Engineer: A phenylalanine on a loop of our target, nucleoside diphosphate kinase, lies against the first helix of a 78-residue minibinder.

The target sequence is MAKDEYMERTLVLIKPDGVQRGLIGKIIDRFEQAGLKMAGMKMVWVDPKFAKQHYKAHVGKPFYPGLESMITEGPVLAMVLEGLHAVETVRKMVGPTEPKQAPPGTIRGDLAHHSYQYTDKKGIAIKNLIHASGNKEEAEEEINLWFSADEIFEYKTVHEVHVF

The starting binder is GPEGMTLEELVATLAAIMRRLMNAAADYEPDDASFAEKREVYPVYLAEMARRPPTPEQQRLVDTSRDFLEFFRERKAR

The predicted pose of the binder on its target:
Amino acid sequence: MAKDEYMERTLVLIKPDGVQRGLIGKIIDRFEQAGLKMAGMKMVWVDPKFAKQHYKAHVGKPFYPGLESMITEGPVLAMVLEGLHAVETVRKMVGPTEPKQAPPGTIRGDLAHHSYQYTDKKGIAIKNLIHASGNKEEAEEEINLWFSADEIFEYKTVHEVHVF
Amino acid sequence: GPEGMTLEELVATLAAIMRRLMNAAADYEPDDASFAEKREVYPVYLAEMARRPPTPEQQRLVDTSRDFLEFFRERKAR
């Protein structure tokens, strides 16, 4: 895309725990209030084959079955968000992996409280609501995995002149 | 500290550490604290293993943990 070097796209998934808790609207509102543009959105129930593509670096590892079970247990809301420094901006809005350590004001800190202390005892994956791409290269790879080109849209919002 | 732990406790602790490292990797977040805890616990575990023969279950965990450690060494070096 011939965009400003600071304009980025990133992938966000609202994971099954976020969907099942009815948090889709609250989470989307956070991104839109920050002026991020929704370029694509769809609900997907991930099957094990697709889970292996998303988590391919972890397939075959001893705890991979927990990741697969987590991402396939219910529907996921997948999103492509666009904005200035969107990869880093979204990760800061999401907060650290462990919700107990996530500051107030972040999505994980405001909406979850799972801890490693708890999940170590239960032997389960952390429930932390949301996945966000790690860097620009990973964002591009993940967007291409989850979305086809015809599911991502170029359009203008009324607030762009004030935000971008 | 790990020096007072039984082999069973050490195995359970390493499994929990490895699970945390997997969660962090899947979320693209370095987990230096869990890595540091592993560096503290793993040598004590190896010393305890050297004092007595492991059960088959314990041996399988050791073998799995060894393979898993190389993955996290490479990611931390990035």

Analyst: Every structure and outcome here is a computed prediction, with no experiment behind it.

Engineer: The first step combines Arg19→Asp and Asp27→Tyr in the binder. Arg19 rests on target Phe63 and Gly123, while Asp27 hydrogen-bonds to Arg91 and Thr97 and forms a salt bridge with Arg108. How is binding affected?

Analyst: Negatively, by prediction, so the start remains the running best. The variant has no reliable placement on the target, and the two replacements can't be judged separately.

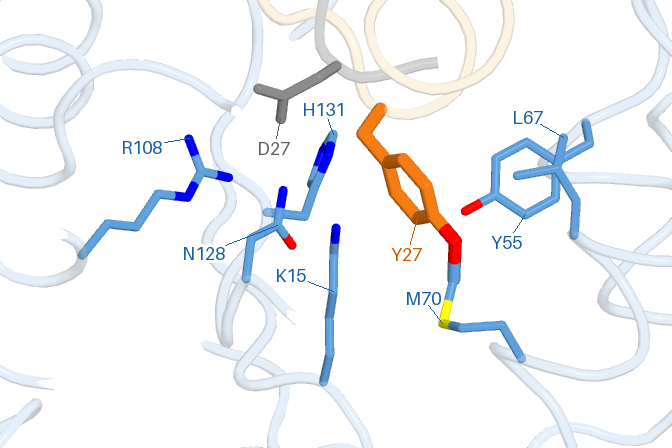
Asp27→Tyr, with the old side chain gray, the new one orange, and target residues including Tyr55, Arg108 and His131 blue. Only one of the repeated predictions is pictured each time, with dashes for its possible hydrogen bonds; the text counts only contacts that most of the models share.

Engineer: Binder Asn23, in the first helix, touches target Ile126. My claim is that the Asn23→Ser variant and the running best bind about equally. True or false?

Analyst: True, as modelled, and the replacement isn't kept. Serine only grazes target Thr97, Tyr116 and Ile126, while binder Ala26 loses contact with Tyr55, and Phe68 with Lys61.

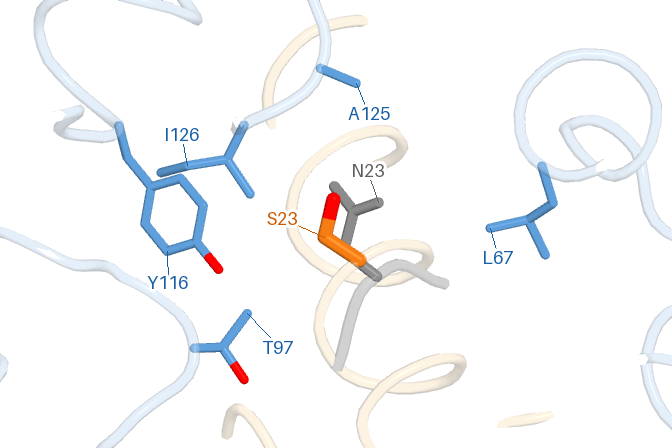
Asn23→Ser beside target Thr97, Tyr116 and Ile126.

Engineer: Binder Thr64, in the third helix, leans on target Pro62. Is Thr64→Gly likely to reinforce the interaction?

Analyst: Yes, it is predicted to, and this becomes the running best. Glycine just brushes Pro62. Binder Met22 gains contact with target Tyr64, though Tyr28 loses a backbone hydrogen bond to Arg91. Removing bulk may let the binder settle differently against the target's loop.

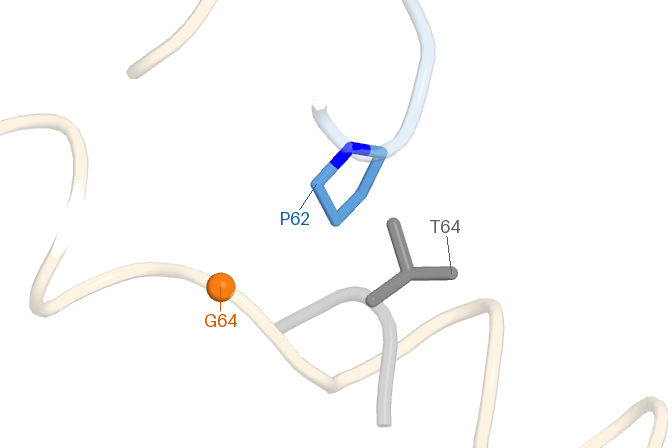
Thr64→Gly near target Pro62, with the old binder laid onto the new pose.

Engineer: The binder's terminal Arg78 forms a salt bridge with target Glu137. True or false: Arg78→Glu would cost some binding.

Analyst: True, and the computed loss is large, so arginine stays. No dependable pose emerges. A carboxylate would probably be repelled by this acidic stretch of the target.

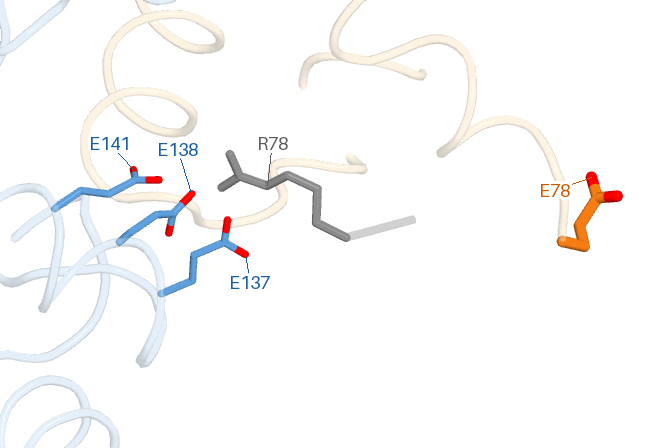
Arg78→Glu laid onto the earlier pose, near target Glu137, Glu138 and Glu141.

Engineer: Tyr28, in a binder loop, lies against target His131, Ser133, Gly134, Glu138 and Glu142, and hydrogen-bonds to Glu142. Is Tyr28→Asn a gain or a loss, in your view?

Analyst: A large predicted loss, leaving the binder's position uncertain. Asparagine is presumably too short to cover that surface and reach Glu142.

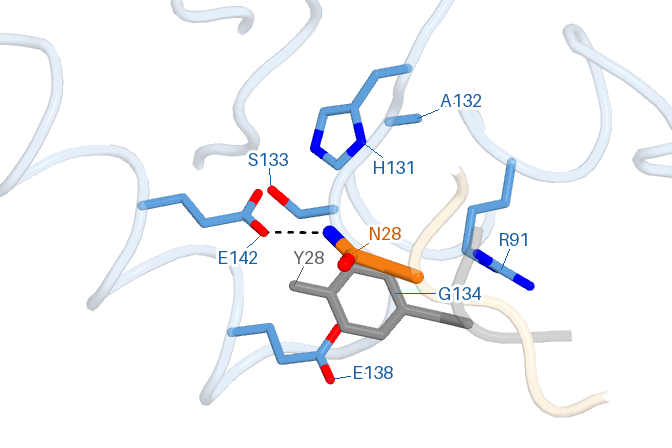
Tyr28→Asn among target His131, Ser133, Glu138 and Glu142.

Engineer: Binder Phe71, in the third helix, sits against target Ala57 and His58. How does Phe71→Met affect binding?

Analyst: Negatively, in the predictions, so phenylalanine stays. Methionine finds no lasting contact, and binder Arg75 stops packing against target Glu138, although Tyr28 regains its bond to Arg91 and Glu29 settles against Thr97. A flat ring may suit the histidine better than a flexible chain does.

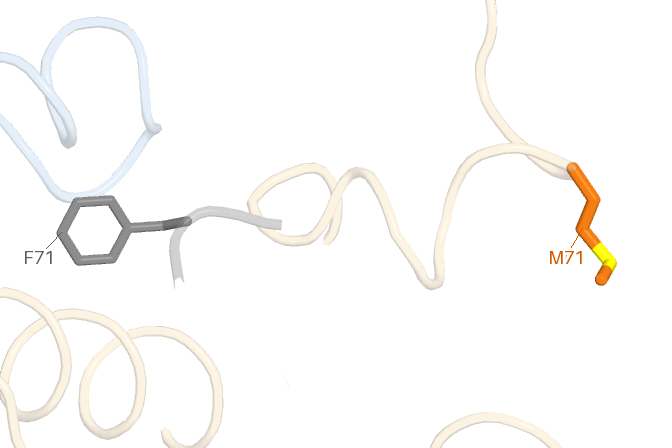
Phe71→Met, with the old binder laid onto the new pose and no target residue close enough to draw.

Engineer: Now take Gly64→Glu with Phe68→Leu. Gly64 skims target Pro62, and Phe68 rests on target Lys61. The variant and the running best bind about equally: true or false?

Analyst: False; it is expected to bind far worse, and has no trustworthy pose. Glutamate may crowd the loop at Pro62, but the leucine could also contribute.

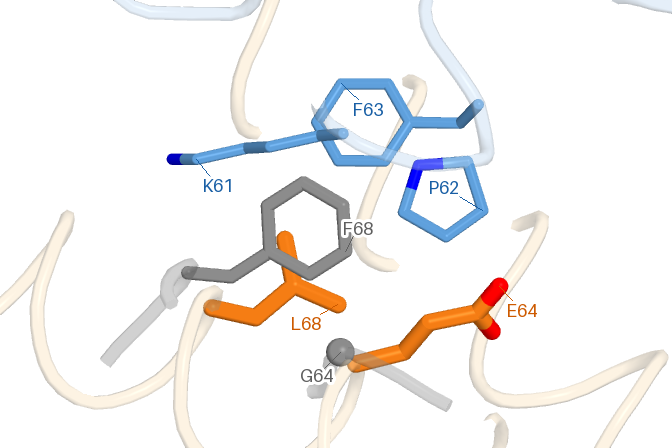
Gly64→Glu and Phe68→Leu beside target Lys61, Pro62 and Phe63.

Engineer: Is Tyr28→Asp likely to reinforce the interaction, where the tyrosine spans the target from His131 to Glu142?

Analyst: No, it is predicted to undermine it severely, with no settled binding arrangement. Aspartate gives up the ring and probably puts negative charge too near target Glu138 and Glu142.

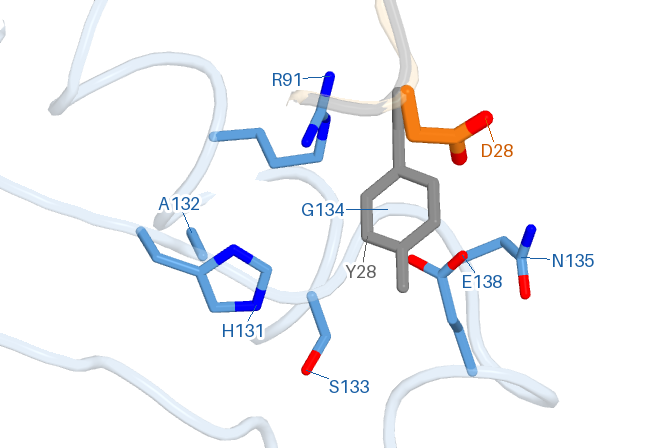
Tyr28→Asp near target Arg91, His131 and Glu138.

Engineer: Tyr28→Phe keeps the ring that meets that patch and removes only the hydroxyl. True or false: it would cost binding.

Analyst: True, a great deal in the model, and again the binder can't be placed reliably. The hydroxyl's likely role is the hydrogen bond to target Glu142. Taken with asparagine and aspartate, this suggests the site needs both reach and a donor at the tip.

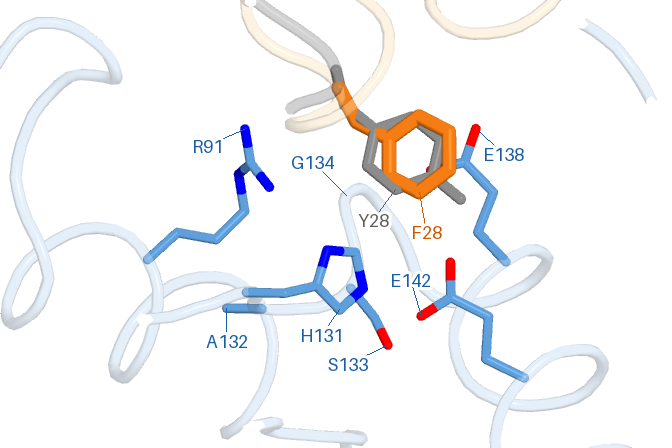
Tyr28→Phe near target His131, Gly134 and Glu142.

Engineer: Consider Asp27→Tyr alone, at the end of the first helix, where aspartate engages target Arg91, Thr97 and Arg108. Gain or loss?

Analyst: A heavy computed loss, without a credible pose. Tyrosine can't supply the charge that pairs with Arg108, and its bulk may not fit.

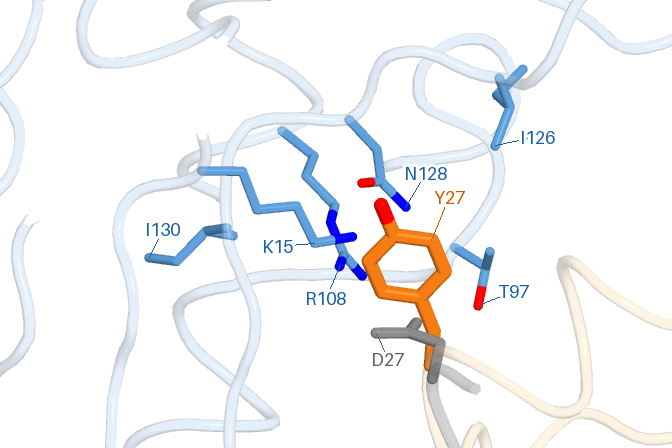
Asp27→Tyr laid onto the earlier pose, near target Lys15, Thr97 and Arg108.

Engineer: Binder Arg19 now touches target Phe63, Gly123 and Ile124, and Arg75 in the third helix forms a salt bridge with target Glu138. How is binding affected by Arg19→Ile with Arg75→Leu?

Analyst: Very negatively, by prediction, and no clear pose remains. Losing the charge pair is a plausible cause, but this step can't separate it from the change at position 19.

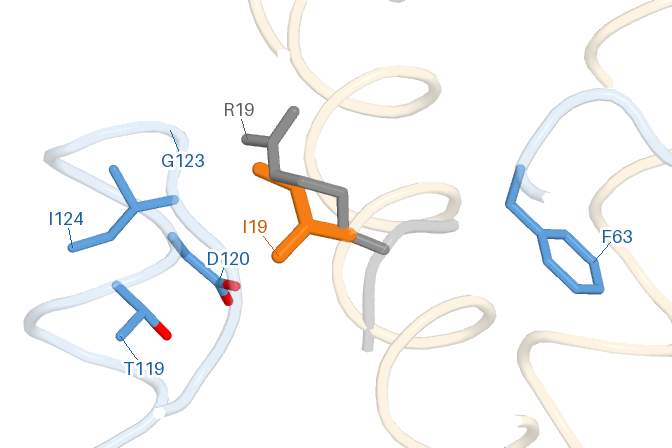
Arg19→Ile beside target Phe63, Gly123 and Ile124.

Engineer: Next are Gln58→Glu and Arg75→Glu. Binder Gln58 has no stable target contact, while Arg75 has its bridge to Glu138. I claim binding stays about equal. True or false?

Analyst: False; modelled binding is weaker, and neither is kept. Neither glutamate holds on to the target. Binder Tyr28 regains its bond to Arg91, but packing against target Asp120, Tyr64 and Lys61 thins. Repulsion from Glu138 could contribute, though the replacements aren't isolated.

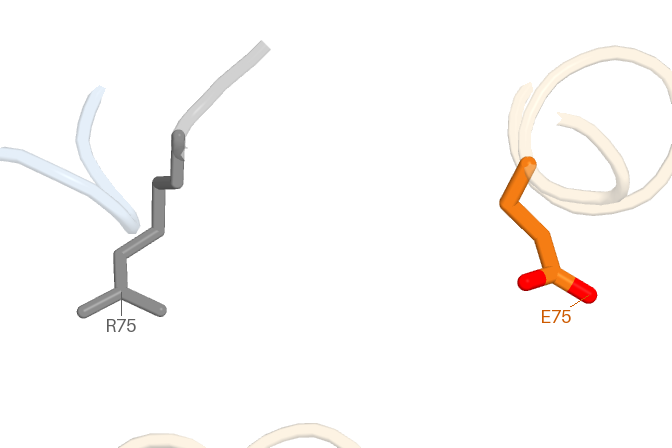
Arg75→Glu, with the old binder laid onto the new pose and no target residue near enough to show.

Engineer: Asn23→Ser comes up again, now alongside Gly64, with the asparagine still against target Ile126. Is it likely to reinforce the interaction?

Analyst: Yes, predicted binding improves, giving a new running best. Serine lightly touches target Thr97, Tyr116, Ala125 and Ile126. Binder Ala15 now meets Phe63, Arg19 meets Ala125, and Ala25 makes a backbone hydrogen bond to His58. The smaller residue may let the helix sit closer, and since it is neutral in the starting design, the benefit seems to depend on Gly64.

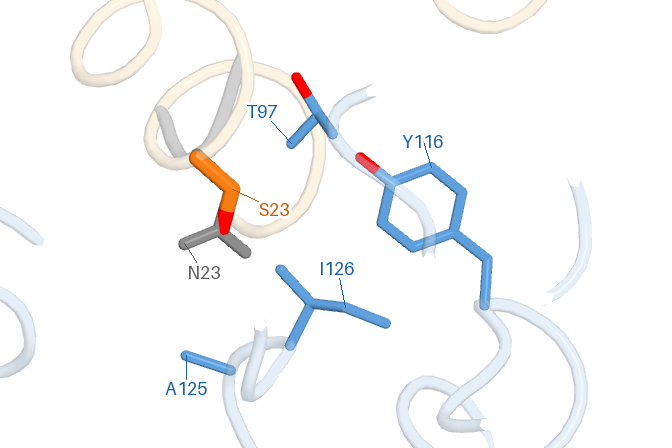
Asn23→Ser near target Thr97, Tyr116, Ala125 and Ile126.

Engineer: Binder loop residue Glu29 lies on target Pro96 and hydrogen-bonds to Thr97, including its backbone. True or false: Glu29→Tyr would cost binding.

Analyst: True; the expected loss is large, and the pose becomes uncertain. Tyrosine probably can't reproduce the carboxylate's hydrogen bonds to that loop.

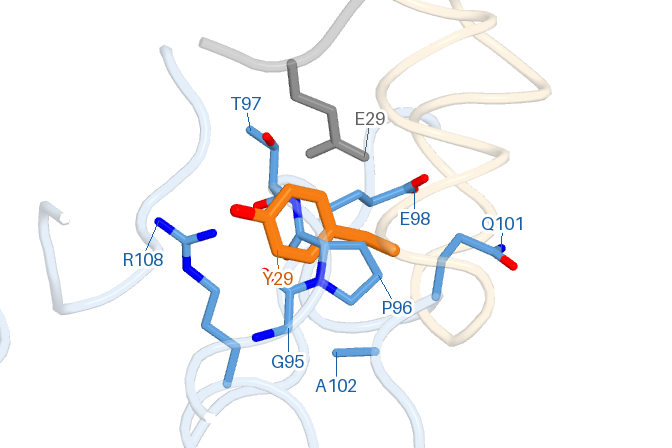
Glu29→Tyr laid onto the earlier pose, near target Pro96, Thr97 and Glu98.

Engineer: Binder Met18 contacts target Phe63, and Phe68 contacts target Lys61 and Pro62. Is Met18→Gly with Phe68→Ile a gain or a loss?

Analyst: Seemingly a gain, as computed, and both join the running best. Glycine only skims Phe63, and isoleucine Lys61. Binder Ala15 also leaves Phe63, and Arg19 leaves Ile124 and Ala125. The contacts don't explain the improvement, and neither replacement can take sole credit.

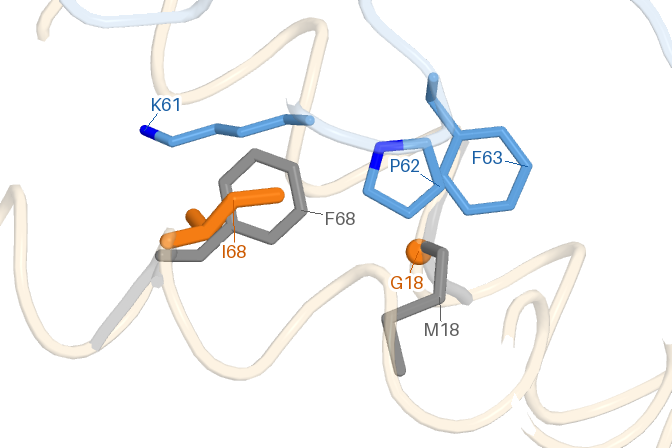
Met18→Gly and Phe68→Ile around target Lys61, Pro62 and Phe63.

Engineer: How is binding affected by Arg19→Leu with Ile68→Ala? Arg19 rests on target Phe63 and Gly123, and Ile68 grazes Lys61.

Analyst: Very negatively, in the predictions, so both are dropped. Leucine keeps those contacts and adds Ile124, but alanine has no lasting partner. Binder Leu61 leaves Phe63, and Arg78 loses its salt bridge, which in the running best is with Glu138. The third helix may shift, though either replacement could be responsible.

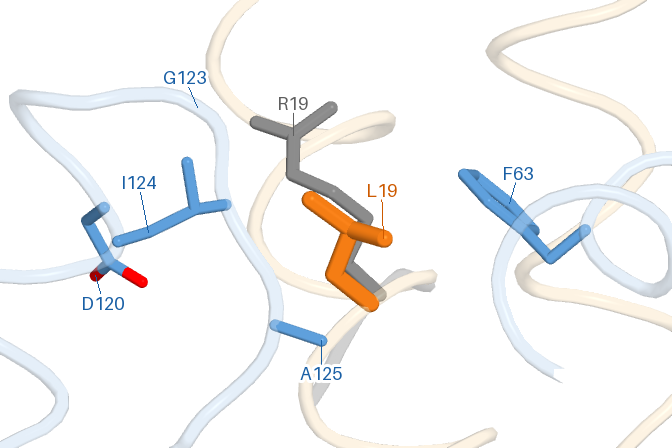
Arg19→Leu beside target Phe63, Gly123 and Ile124.

Engineer: Binder Arg75 pairs with target Glu138 and now hydrogen-bonds to the backbone of Gly134. With Arg75→Leu alone, binding matches the running best: true or false?

Analyst: False; it is predicted to bind worse, so arginine stays. Leucine still touches Glu138 but makes neither polar link. Binder Glu29 also loses Pro96 and Thr97, while Asp32 gains target Tyr116 and Arg19 gains Ile124. Packing alone apparently can't replace arginine's charge and hydrogen bonding.

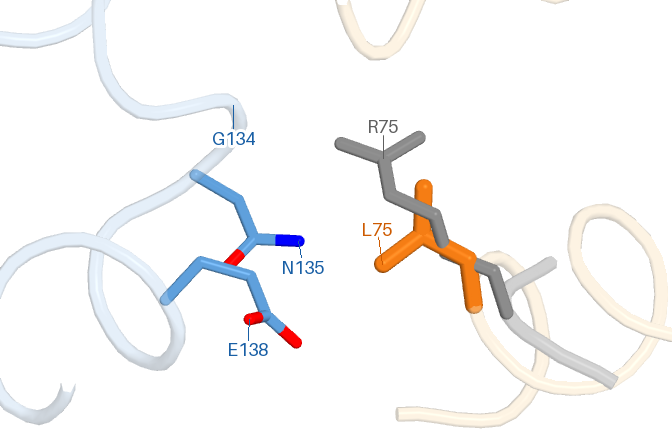
Arg75→Leu near target Gly134, Asn135 and Glu138.

Engineer: Which design is best overall?

Analyst: The one carrying Met18→Gly, Asn23→Ser, Thr64→Gly and Phe68→Ile. Its interface is confidently modelled, and it is predicted to bind far better than the start.

Its sequence is GPEGMTLEELVATLAAIGRRLMSAAADYEPDDASFAEKREVYPVYLAEMARRPPTPEQQRLVDGSRDILEFFRERKAR

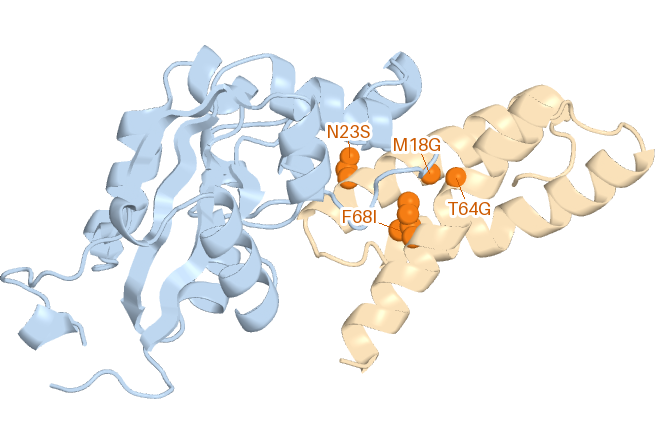
The final complex, with the target pale blue, the binder pale orange, and side chains that differ from the start as orange spheres.

Engineer: So what does this target want from a binder?

Analyst: The predictions favor precise polar chemistry where the binder's first helix ends: Asp27 for target Arg108 and Thr97, Tyr28 with its hydroxyl for Glu142, and Glu29 for Pro96 and Thr97. They favor arginines at binder positions 75 and 78, facing the acidic helix around Glu138, and an aromatic ring at 71 against His58.

The best design also keeps Arg19 on target Phe63, though it is only ever replaced alongside another residue. Met22 and Ala26 supply nonpolar packing around target Leu67, and Arg20 pairs with Asp120, but no step varies them.

Smaller side chains are favored at binder positions 64 and then 23, and at 18 and 68 as a pair, although the variant with alanine at 68 fares badly. The predictions argue against acids facing the target's glutamates, tyrosine in place of the carboxylates at 27 and 29, and even a substitute as close as phenylalanine for Tyr28.